The target is a lipocalin from the tick Rhipicephalus appendiculatus. The site is a largely hydrophobic stretch of beta strands, bordered by loops with acidic and aromatic side chains.

Target sequence: MVKATYSTDPVWGNDFTCLSVVADDYNEDEKSVEAGFLFMNTDEPVYQIAYEKVTAVKMYGYNKENALKYETEDGSLLTDVLAFSDDNCDVIYVPGTDGREEGYELWAKDYKNVPDSCLEKFNEYAAGRQIRDVFTDDCIPE

The starting minibinder, 82 residues long: MSEKIEEEEDELMDAVEKFFGDDPEAIEFFESGKDVEELLLKVFKFLAEDIFPKIDDEDYEEEVQKLLDALAKLFVEYLKEN

Predicted starting complex, target first:
């Protein structure tokens, strides 16, 4: 996650930074991946992790999968909306439900080289909101 | 696969072996992965589902901290190469 308009999440915690993900191969039968997340939510270099099954689902009457569903440890189901997606990035809408802060986030395939088209799409959705950098070069230890 | 990723993968496997020292079935489970991504996901799942729910505070046991550090180092090198 390179950018976000929000800072609080029930999974990532408060003021989370350096959020990155690795996922296994897409399961076509289940339309899902299993994903590991690494992040921080303090000033100290203390890593935290999460592991989630993320499922593509159809919402709002569309004939294509346009949202991501995942289950938290306590069995709650959280759904994010895929606002934009291409080969290089995803712009995700986080609903302000279930204790979540409403907002937008940008995930990039290469955090060092985010295409201008991805940035323009994110900025379009995030218009008028405060934007923060989440994953930066400061996240990589020397 | 880069030389640095192979080095960090070996270090993560060393941390796994130290953690599970006398449990060859656990070690075989982590060693049986086909690639770096599978090993990363196995360690992520183990820590998130089996270890962290049992820890009551922010201070980790020394062996858990070593495993988490090795995981983070491998993942950082994996991210550098995509």
């Amino acid at each position: 996650m390179v950018k976000a308009t929000y800072s609080t999440d029930p999974v990532w915690g408060n003021d989370f930074t350096c959020l990155s993900v690795v996922a296994d191969d897409y399961n076509e039968d289940e339309k899902s991946v299993e994903a590991g997340f690494l992040f921080m939510n303090t000033d100290e270099p203390v890593y935290q992790i999460a592991y989630e099954k993320v499922t593509a689902v159809k919402m709002y009457g569309y004939n294509k999968e346009n949202a991501l569903k995942y289950e938290t440890e306590d069995g709650s189901l959280l759904t994010d909306v895929l606002a934009f997606s291409d080969d290089n990035c995803d712009v995700i809408y986080v609903p302000g439900t279930d204790g979540r802060e409403e907002g937008y986030e940008l995930w990039a395939k290469d955090y060092k080289n985010v295409p201008d088209s991805c940035l323009e799409k994110f900025n379009e959705y995030a218009a008028g909101r405060q934007i923060r950098d989440v994953f930066t070069d400061d996240c990589i230890p020397e | 696969m880069s030389e640095k990723i192979e080095e960090e993968e070996d270090e993560l496997m060393d941390a796994v072996e130290k953690f599970f020292g006398d449990d060859p079935e656990a070690i075989e489970f982590f060693e049986s992965g086909k690639d770096v991504e599978e090993l990363l996901l196995k360690v992520f799942k183990f820590l998130a589902e089996d270890i962290f729910p049992k820890i009551d505070d922010e201070d980790y046991e020394e062996e858990v901290q070593k495993l988490l550090d090795a995981l983070a180092k491998l993942f950082v090198e994996y991210l550098k190469e995509n």

Every structure and every effect on binding here is a computational prediction, not a measurement.

At the start, binder helix 3 lays L41, F44, L47 and A48 across the strands, around target V22, I49 and Y51. Helix 4 sets A72 and F75 against target L38, while its V76, L79 and K80 reach the target loop carrying F135, I140 and P141. All substitutions are in the binder, and each round modifies the working design, meaning the best so far.

Round 1 makes F75→Y and L79→Y, and predicted affinity decreases sharply relative to the start. F75 originally covers target S20, V21, V22 and L38, while L79 meets target S20 and F135. The variant has no reliable placement. Burying new hydroxyls and extra bulk may be the problem, and the starting design stays.

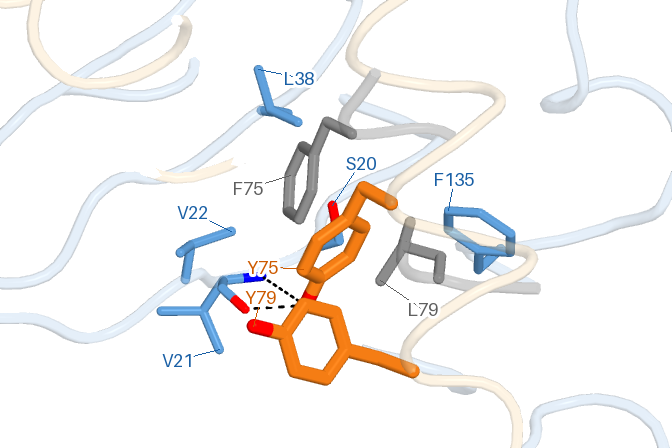
F75→Y and L79→Y near target S20, V22, L38 and F135, with old side chains gray, new ones orange and target residues blue. These views use one predicted model apiece and draw its polar contacts as dashes; a bond that most other predictions lack is treated as absent in the text.

Round 2 tries L41→G and L68→Y; binding drops steeply, per the model. Glycine removes a side chain that rests on target V22, A23, D24 and A35, and it tends to destabilize helices. Tyrosine enlarges a residue that only grazes target Y47 and I49. Without a trustworthy bound structure, either could be responsible.

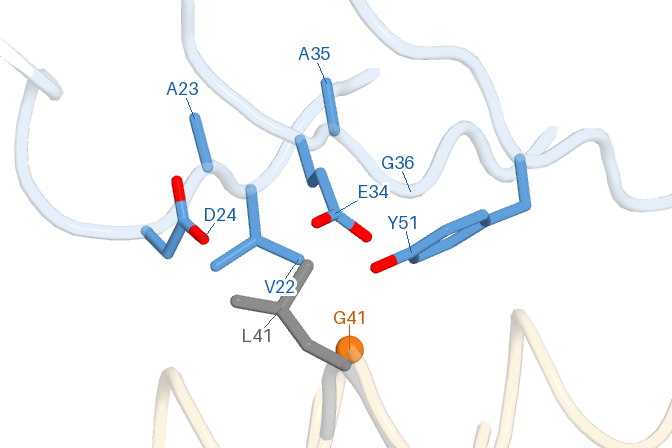
L41→G overlaid on the earlier pose, near target V22, A23, D24 and A35.

Following L47→I, L68→G and A72→M in round 3, the binder is expected to bind far more weakly. Binder L47 normally touches target I49, and A72 fits against target L38 and Y47. The new contacts are uncertain, but methionine could crowd that fit while glycine weakens helix 4.

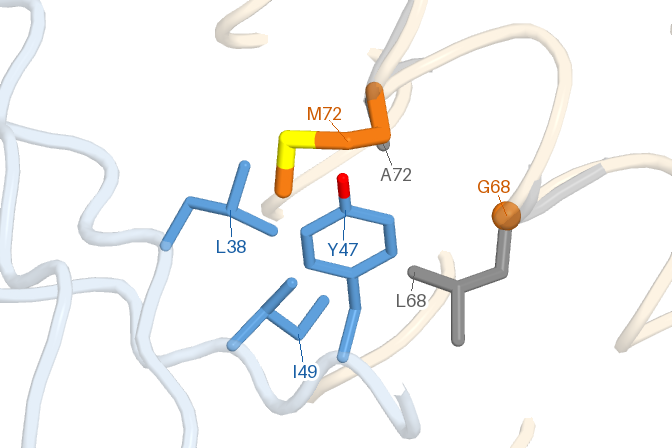
A72→M and L68→G overlaid on the earlier pose, beside target L38, Y47 and I49.

In round 4, modeling suggests that E37→Y with F52→L loosens binding. The original residues lean on target V22 and I49, respectively. Leucine may not reach as far as phenylalanine, though the variant's position is too uncertain to tell.

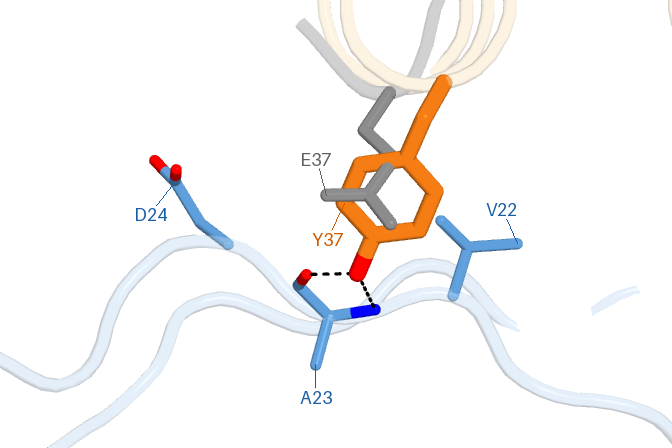
E37→Y beside target V22, A23 and D24.

Introduced in round 5, L40→I, L41→H, K45→V and Y78→M produce a large predicted loss in binding. Binder L40 and Y78 only brush target V22, whereas L41 is well seated and K45 lies along target Y51. No dependable complex emerges. Polar histidine and short valine are plausible culprits, since they replace the more engaged residues.

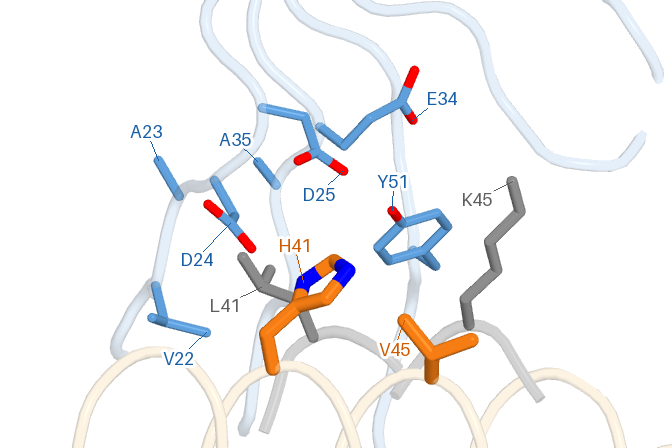
L41→H and K45→V near target V22, D24, E34 and Y51.

Round 6 makes F44→M, F75→M and L79→Q, and computed affinity increases greatly. M44 retains the ring's contacts with target G36, F37, L38 and I49, and M75 stays on target S20, V21 and V22. Q79 exchanges leucine's packing for a hydrogen bond to the backbone of target V21.

Binder L68, D69 and L71 also gain contacts with target I49, P141 and L38, respectively, although E37 and L41 lose some packing. Flexible methionines may let the helices settle better than rigid rings do, but the credit belongs to the set. All three enter the working design.

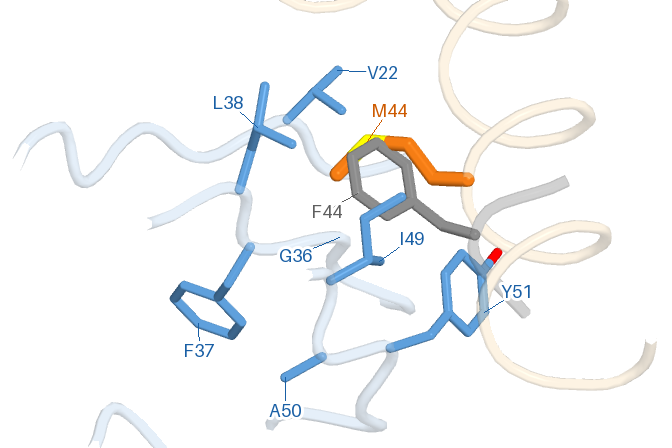
F44→M among target G36, F37, L38, I49 and Y51.

Round 7 tries A72→T and K73→R; modeled binding drops. T72 keeps alanine's contact with target P141 but loses Y47, and R73 lacks lysine's hydrogen bond to the backbone of target E142. The salt bridge from binder K45 to target E34 also goes. Branched threonine may sit poorly in this part of the helix.

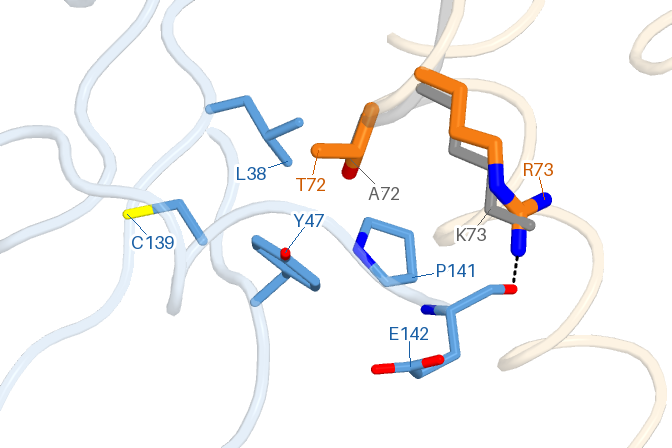
A72→T and K73→R near target Y47, P141 and E142.

Following E37→R, L47→I, D50→N and D69→A in round 8, the binder is predicted to bind more strongly. E37 holds a negative charge near target D25; arginine turns that repulsion into a salt bridge and also lies against target V22. Binder I47 still meets target I49, N50 has no stable partner, and A69 mostly withdraws from target P141.

Meanwhile, binder Q65 engages target V46 and Y47, including a hydrogen bond to the Y47 backbone. The charge reversal is the most appealing explanation, though it is not tested alone. All four substitutions are carried forward.

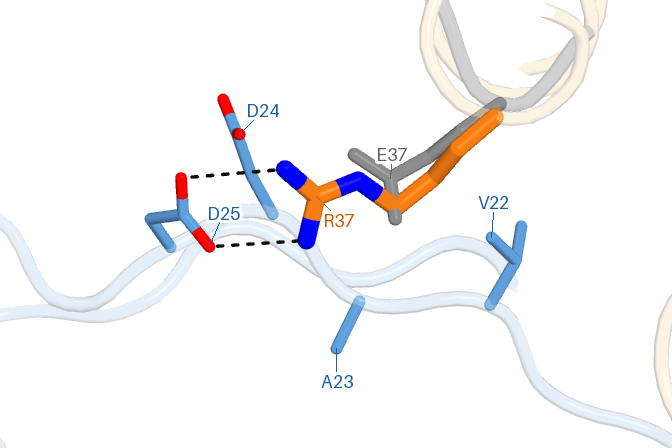
E37→R beside target V22, D24 and D25.

In round 9, modeling suggests that M44→N, A48→S, Q65→F and A72→V greatly loosen binding. The first two put polar groups where the working design covers target I49 and its neighbors. Phenylalanine cannot reproduce glutamine's side-chain hydrogen bonding, and valine adds bulk by target Y47. These remain suspicions, since the variant finds no convincing placement.

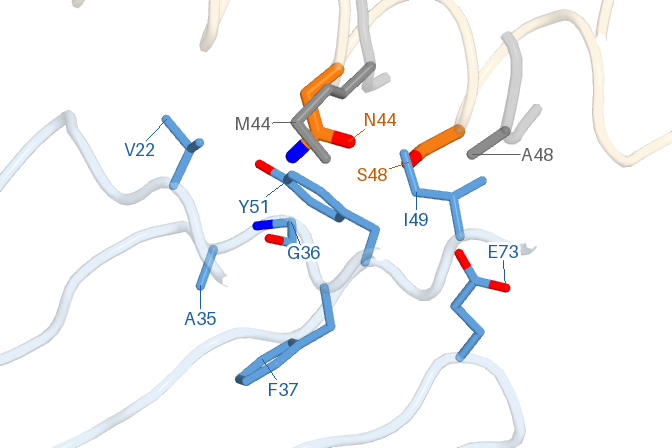
M44→N and A48→S near target G36, F37, I49 and Y51.

Introduced in round 10, L40→F, Q79→Y and N82→D produce a large computed loss. F40 still touches target V22, and Y79 hydrogen bonds to the target V21 backbone while meeting K109. D82 gives up a marginal contact with that lysine, and binder K45 loses its salt bridge to target E34. The contacts do not readily explain so large a decline.

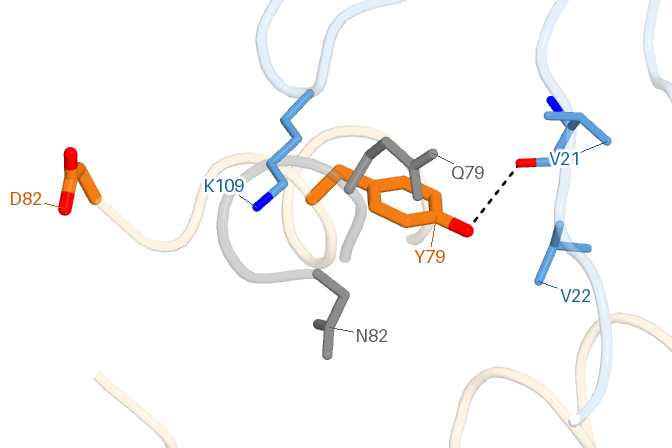
Q79→Y and N82→D near target V21, V22 and K109.

Round 11 makes G33→A and V36→T, and predicted affinity increases over the working design. Neither position has a lasting target contact before or after. Nearby, however, binder R37 adds a salt bridge to target D24, while M75 slips off target V22. The pair may act indirectly, by adjusting the start of helix 3 and the loop before it. Both are kept.

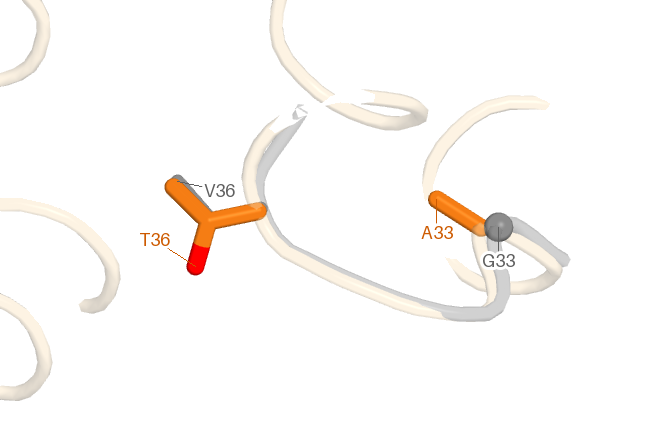
G33→A and V36→T, with no target residue close enough to draw.

Round 12 tries R37→H, Q65→V and K73→S; binding falls sharply, per the model. The bound arrangement is unresolved, but shorter, mostly neutral histidine is unlikely to replace arginine's bridges to target D24 and D25. Valine cannot supply glutamine's hydrogen bond to target Y47, and serine offers less reach toward target I140.

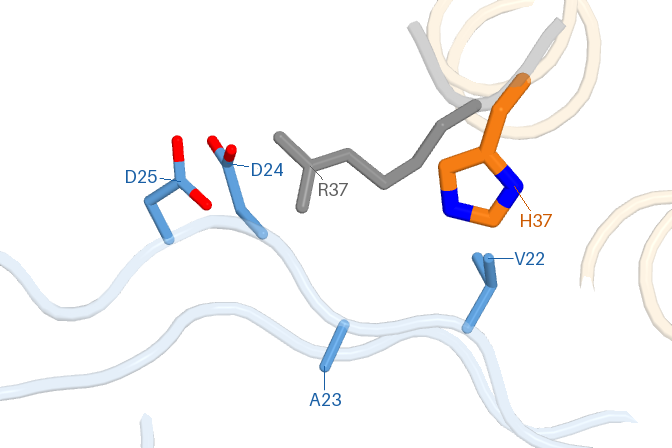
R37→H overlaid on the earlier pose, near target V22, D24 and D25.

Following E61→R and Q65→E in round 13, the binder is expected to bind more weakly. R61 gains a salt bridge with target E44. E65 keeps target V46 but loses both the packing and the backbone hydrogen bond at Y47. Glutamate lacks glutamine's hydrogen bond donor, which may cost more than the new charge pair returns.

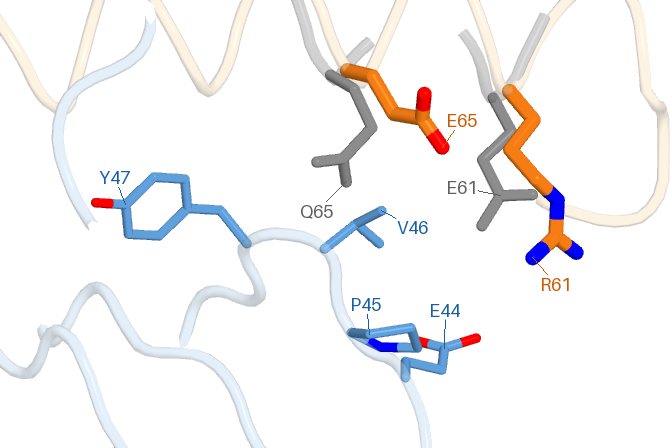
Q65→E and E61→R along target E44, P45, V46 and Y47.

In round 14, the modeled complex suggests that K45→I, A72→I, K80→F and N82→E loosen binding considerably. I72 reaches beyond target Y47 to L38, F135 and P141, F80 stays on target D110, and the E82 backbone bonds to target K109. Yet I45 forfeits the bridge to target E34, and binder Q65 and L68 lose packing against target Y47 and L38. Bulk at position 72 may prop its neighbors away.

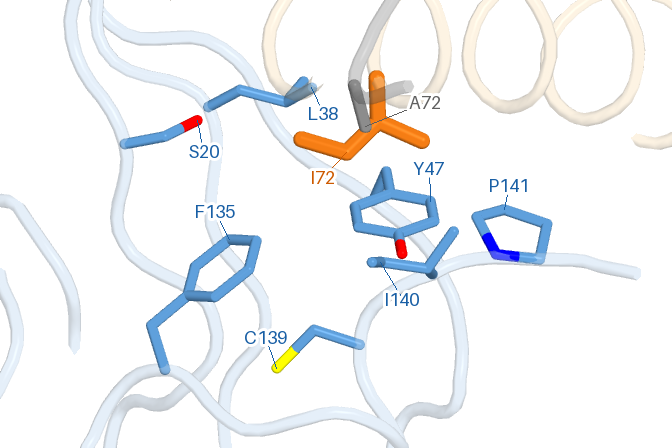
A72→I among target L38, Y47, F135 and P141.

Introduced in round 15, I47→F and A48→I produce a predicted loss in binding. I48 adds contact with target Y51, but F47 only skims target I49. Binder K45 switches its salt bridge from target E34 to D24, and binder L41 and F52 lose target Y51 and Q48. The larger side chains seem to disturb the surrounding fit.

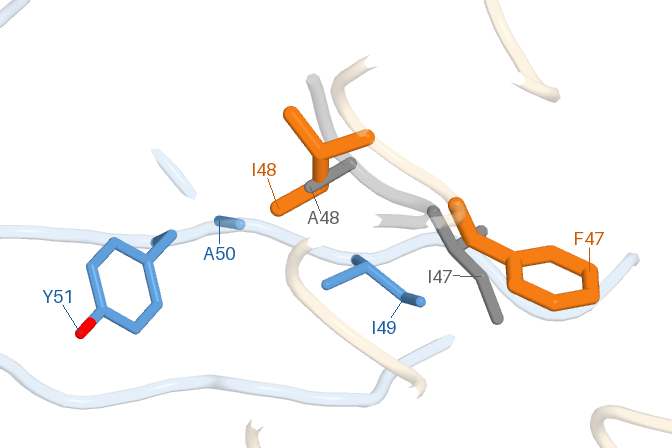
A48→I and I47→F beside target I49, A50 and Y51.

Round 16 tries K45→M and V76→E; computed binding drops steeply. Methionine preserves packing against target Y51 but cannot pair with E34. V76 nestles among target Y111, F135 and I140, whereas glutamate loses F135 and brings a negative charge near target D110. Binder Q65 also releases target Y47. Both substitutions look electrostatically costly.

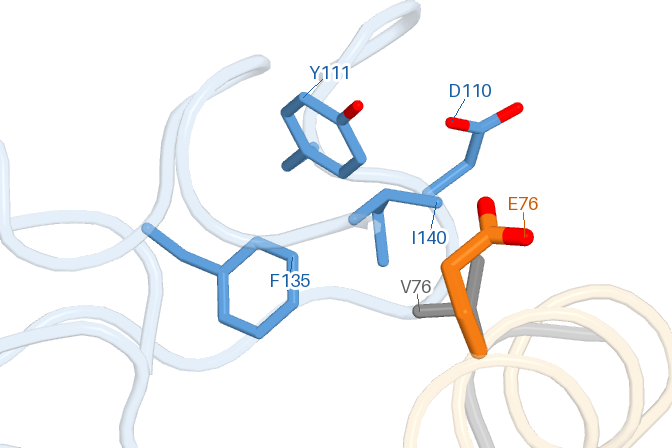
V76→E near target D110, Y111, F135 and I140.

Following F52→H, Q65→V and A72→K in round 17, the binder is predicted to bind much more weakly. K72 packs widely and hydrogen bonds to target S20 and the backbones of C18 and L38. However, H52 and V65 surrender most of their predecessors' hold on target V46 through I49. Those losses, perhaps with the cost of burying lysine's charge, appear to outweigh the new contacts.

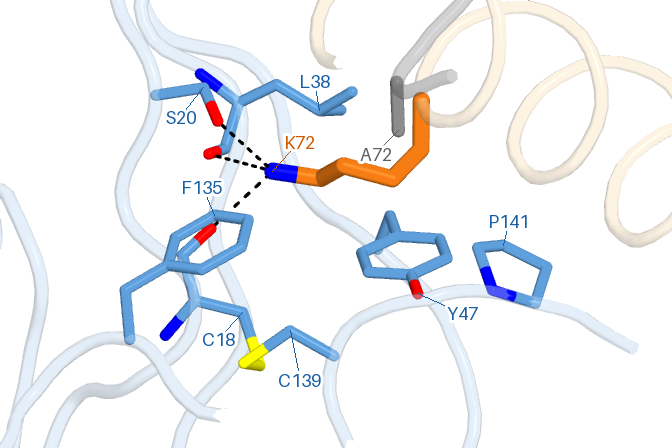
A72→K among target C18, S20, L38, Y47 and F135.

In round 18, modeling suggests that L40→R with K80→L greatly loosens binding, leaving no well-defined complex. Arginine puts a charge where leucine meets hydrophobic target V22, and L80 removes a positive charge beside target D110. Either mismatch could matter, and neither substitution is kept.

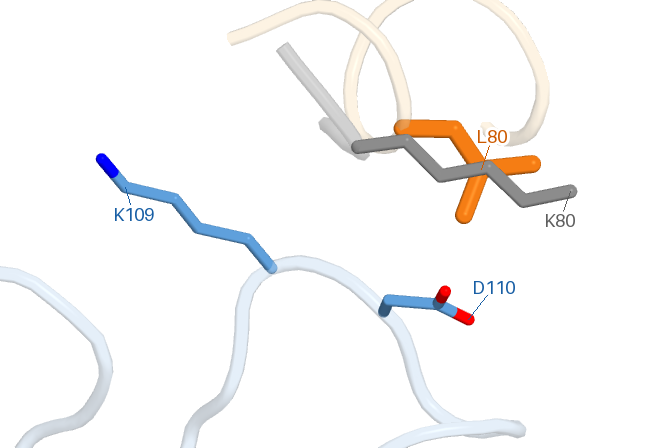
K80→L beside target K109 and D110.

The best design overall is the one from round 11, with a confidently modeled interface and far better predicted binding than the start. It carries G33→A, V36→T, E37→R, F44→M, L47→I, D50→N, D69→A, F75→M and L79→Q.

Final sequence: MSEKIEEEEDELMDAVEKFFGDDPEAIEFFESAKDTRELLLKVMKFIAENIFPKIDDEDYEEEVQKLLAALAKLMVEYQKEN

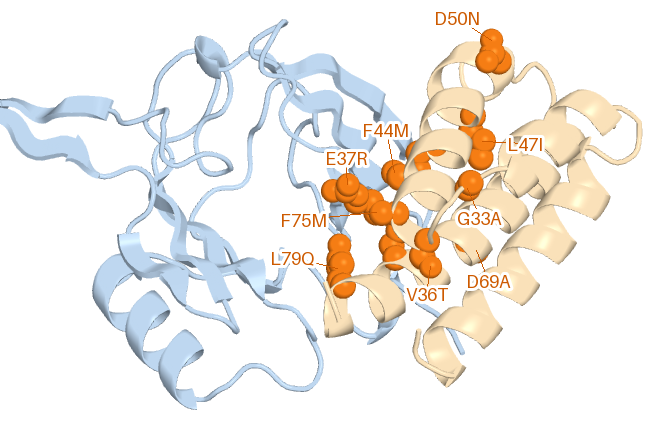
The final complex, with the target pale blue, the binder pale orange and side chains that differ from the start as orange spheres.

Against this target, the predictions favor a hydrophobic center of moderate bulk, although substitutions always come in groups, so individual preferences are inferences. Binder L40 and L41 cover target V22, flexible M44 and M75 lie on the strands, and binder I47, A48, F52 and L68 gather around target I49. Binder V76 suits the nonpolar patch of target Y111, F135 and I140. Position 72 appears best left as alanine, since every variant with something larger fares worse, even when it adds contacts.

Around that center, the predictions favor complementary polar groups: arginine at binder 37 for target D24 and D25, lysine at 45 for target E34, and lysine at 80 near target D110. Glutamines at binder 65 and 79 supply hydrogen bonds to the target backbone at Y47 and V21, and binder A33 and T36 may help from outside the interface. The predictions disfavor acids facing the target's acidic loops, glycine in the contacting helices, polar or charged groups in the hydrophobic center, and extra bulk that gains local contacts at its neighbors' expense.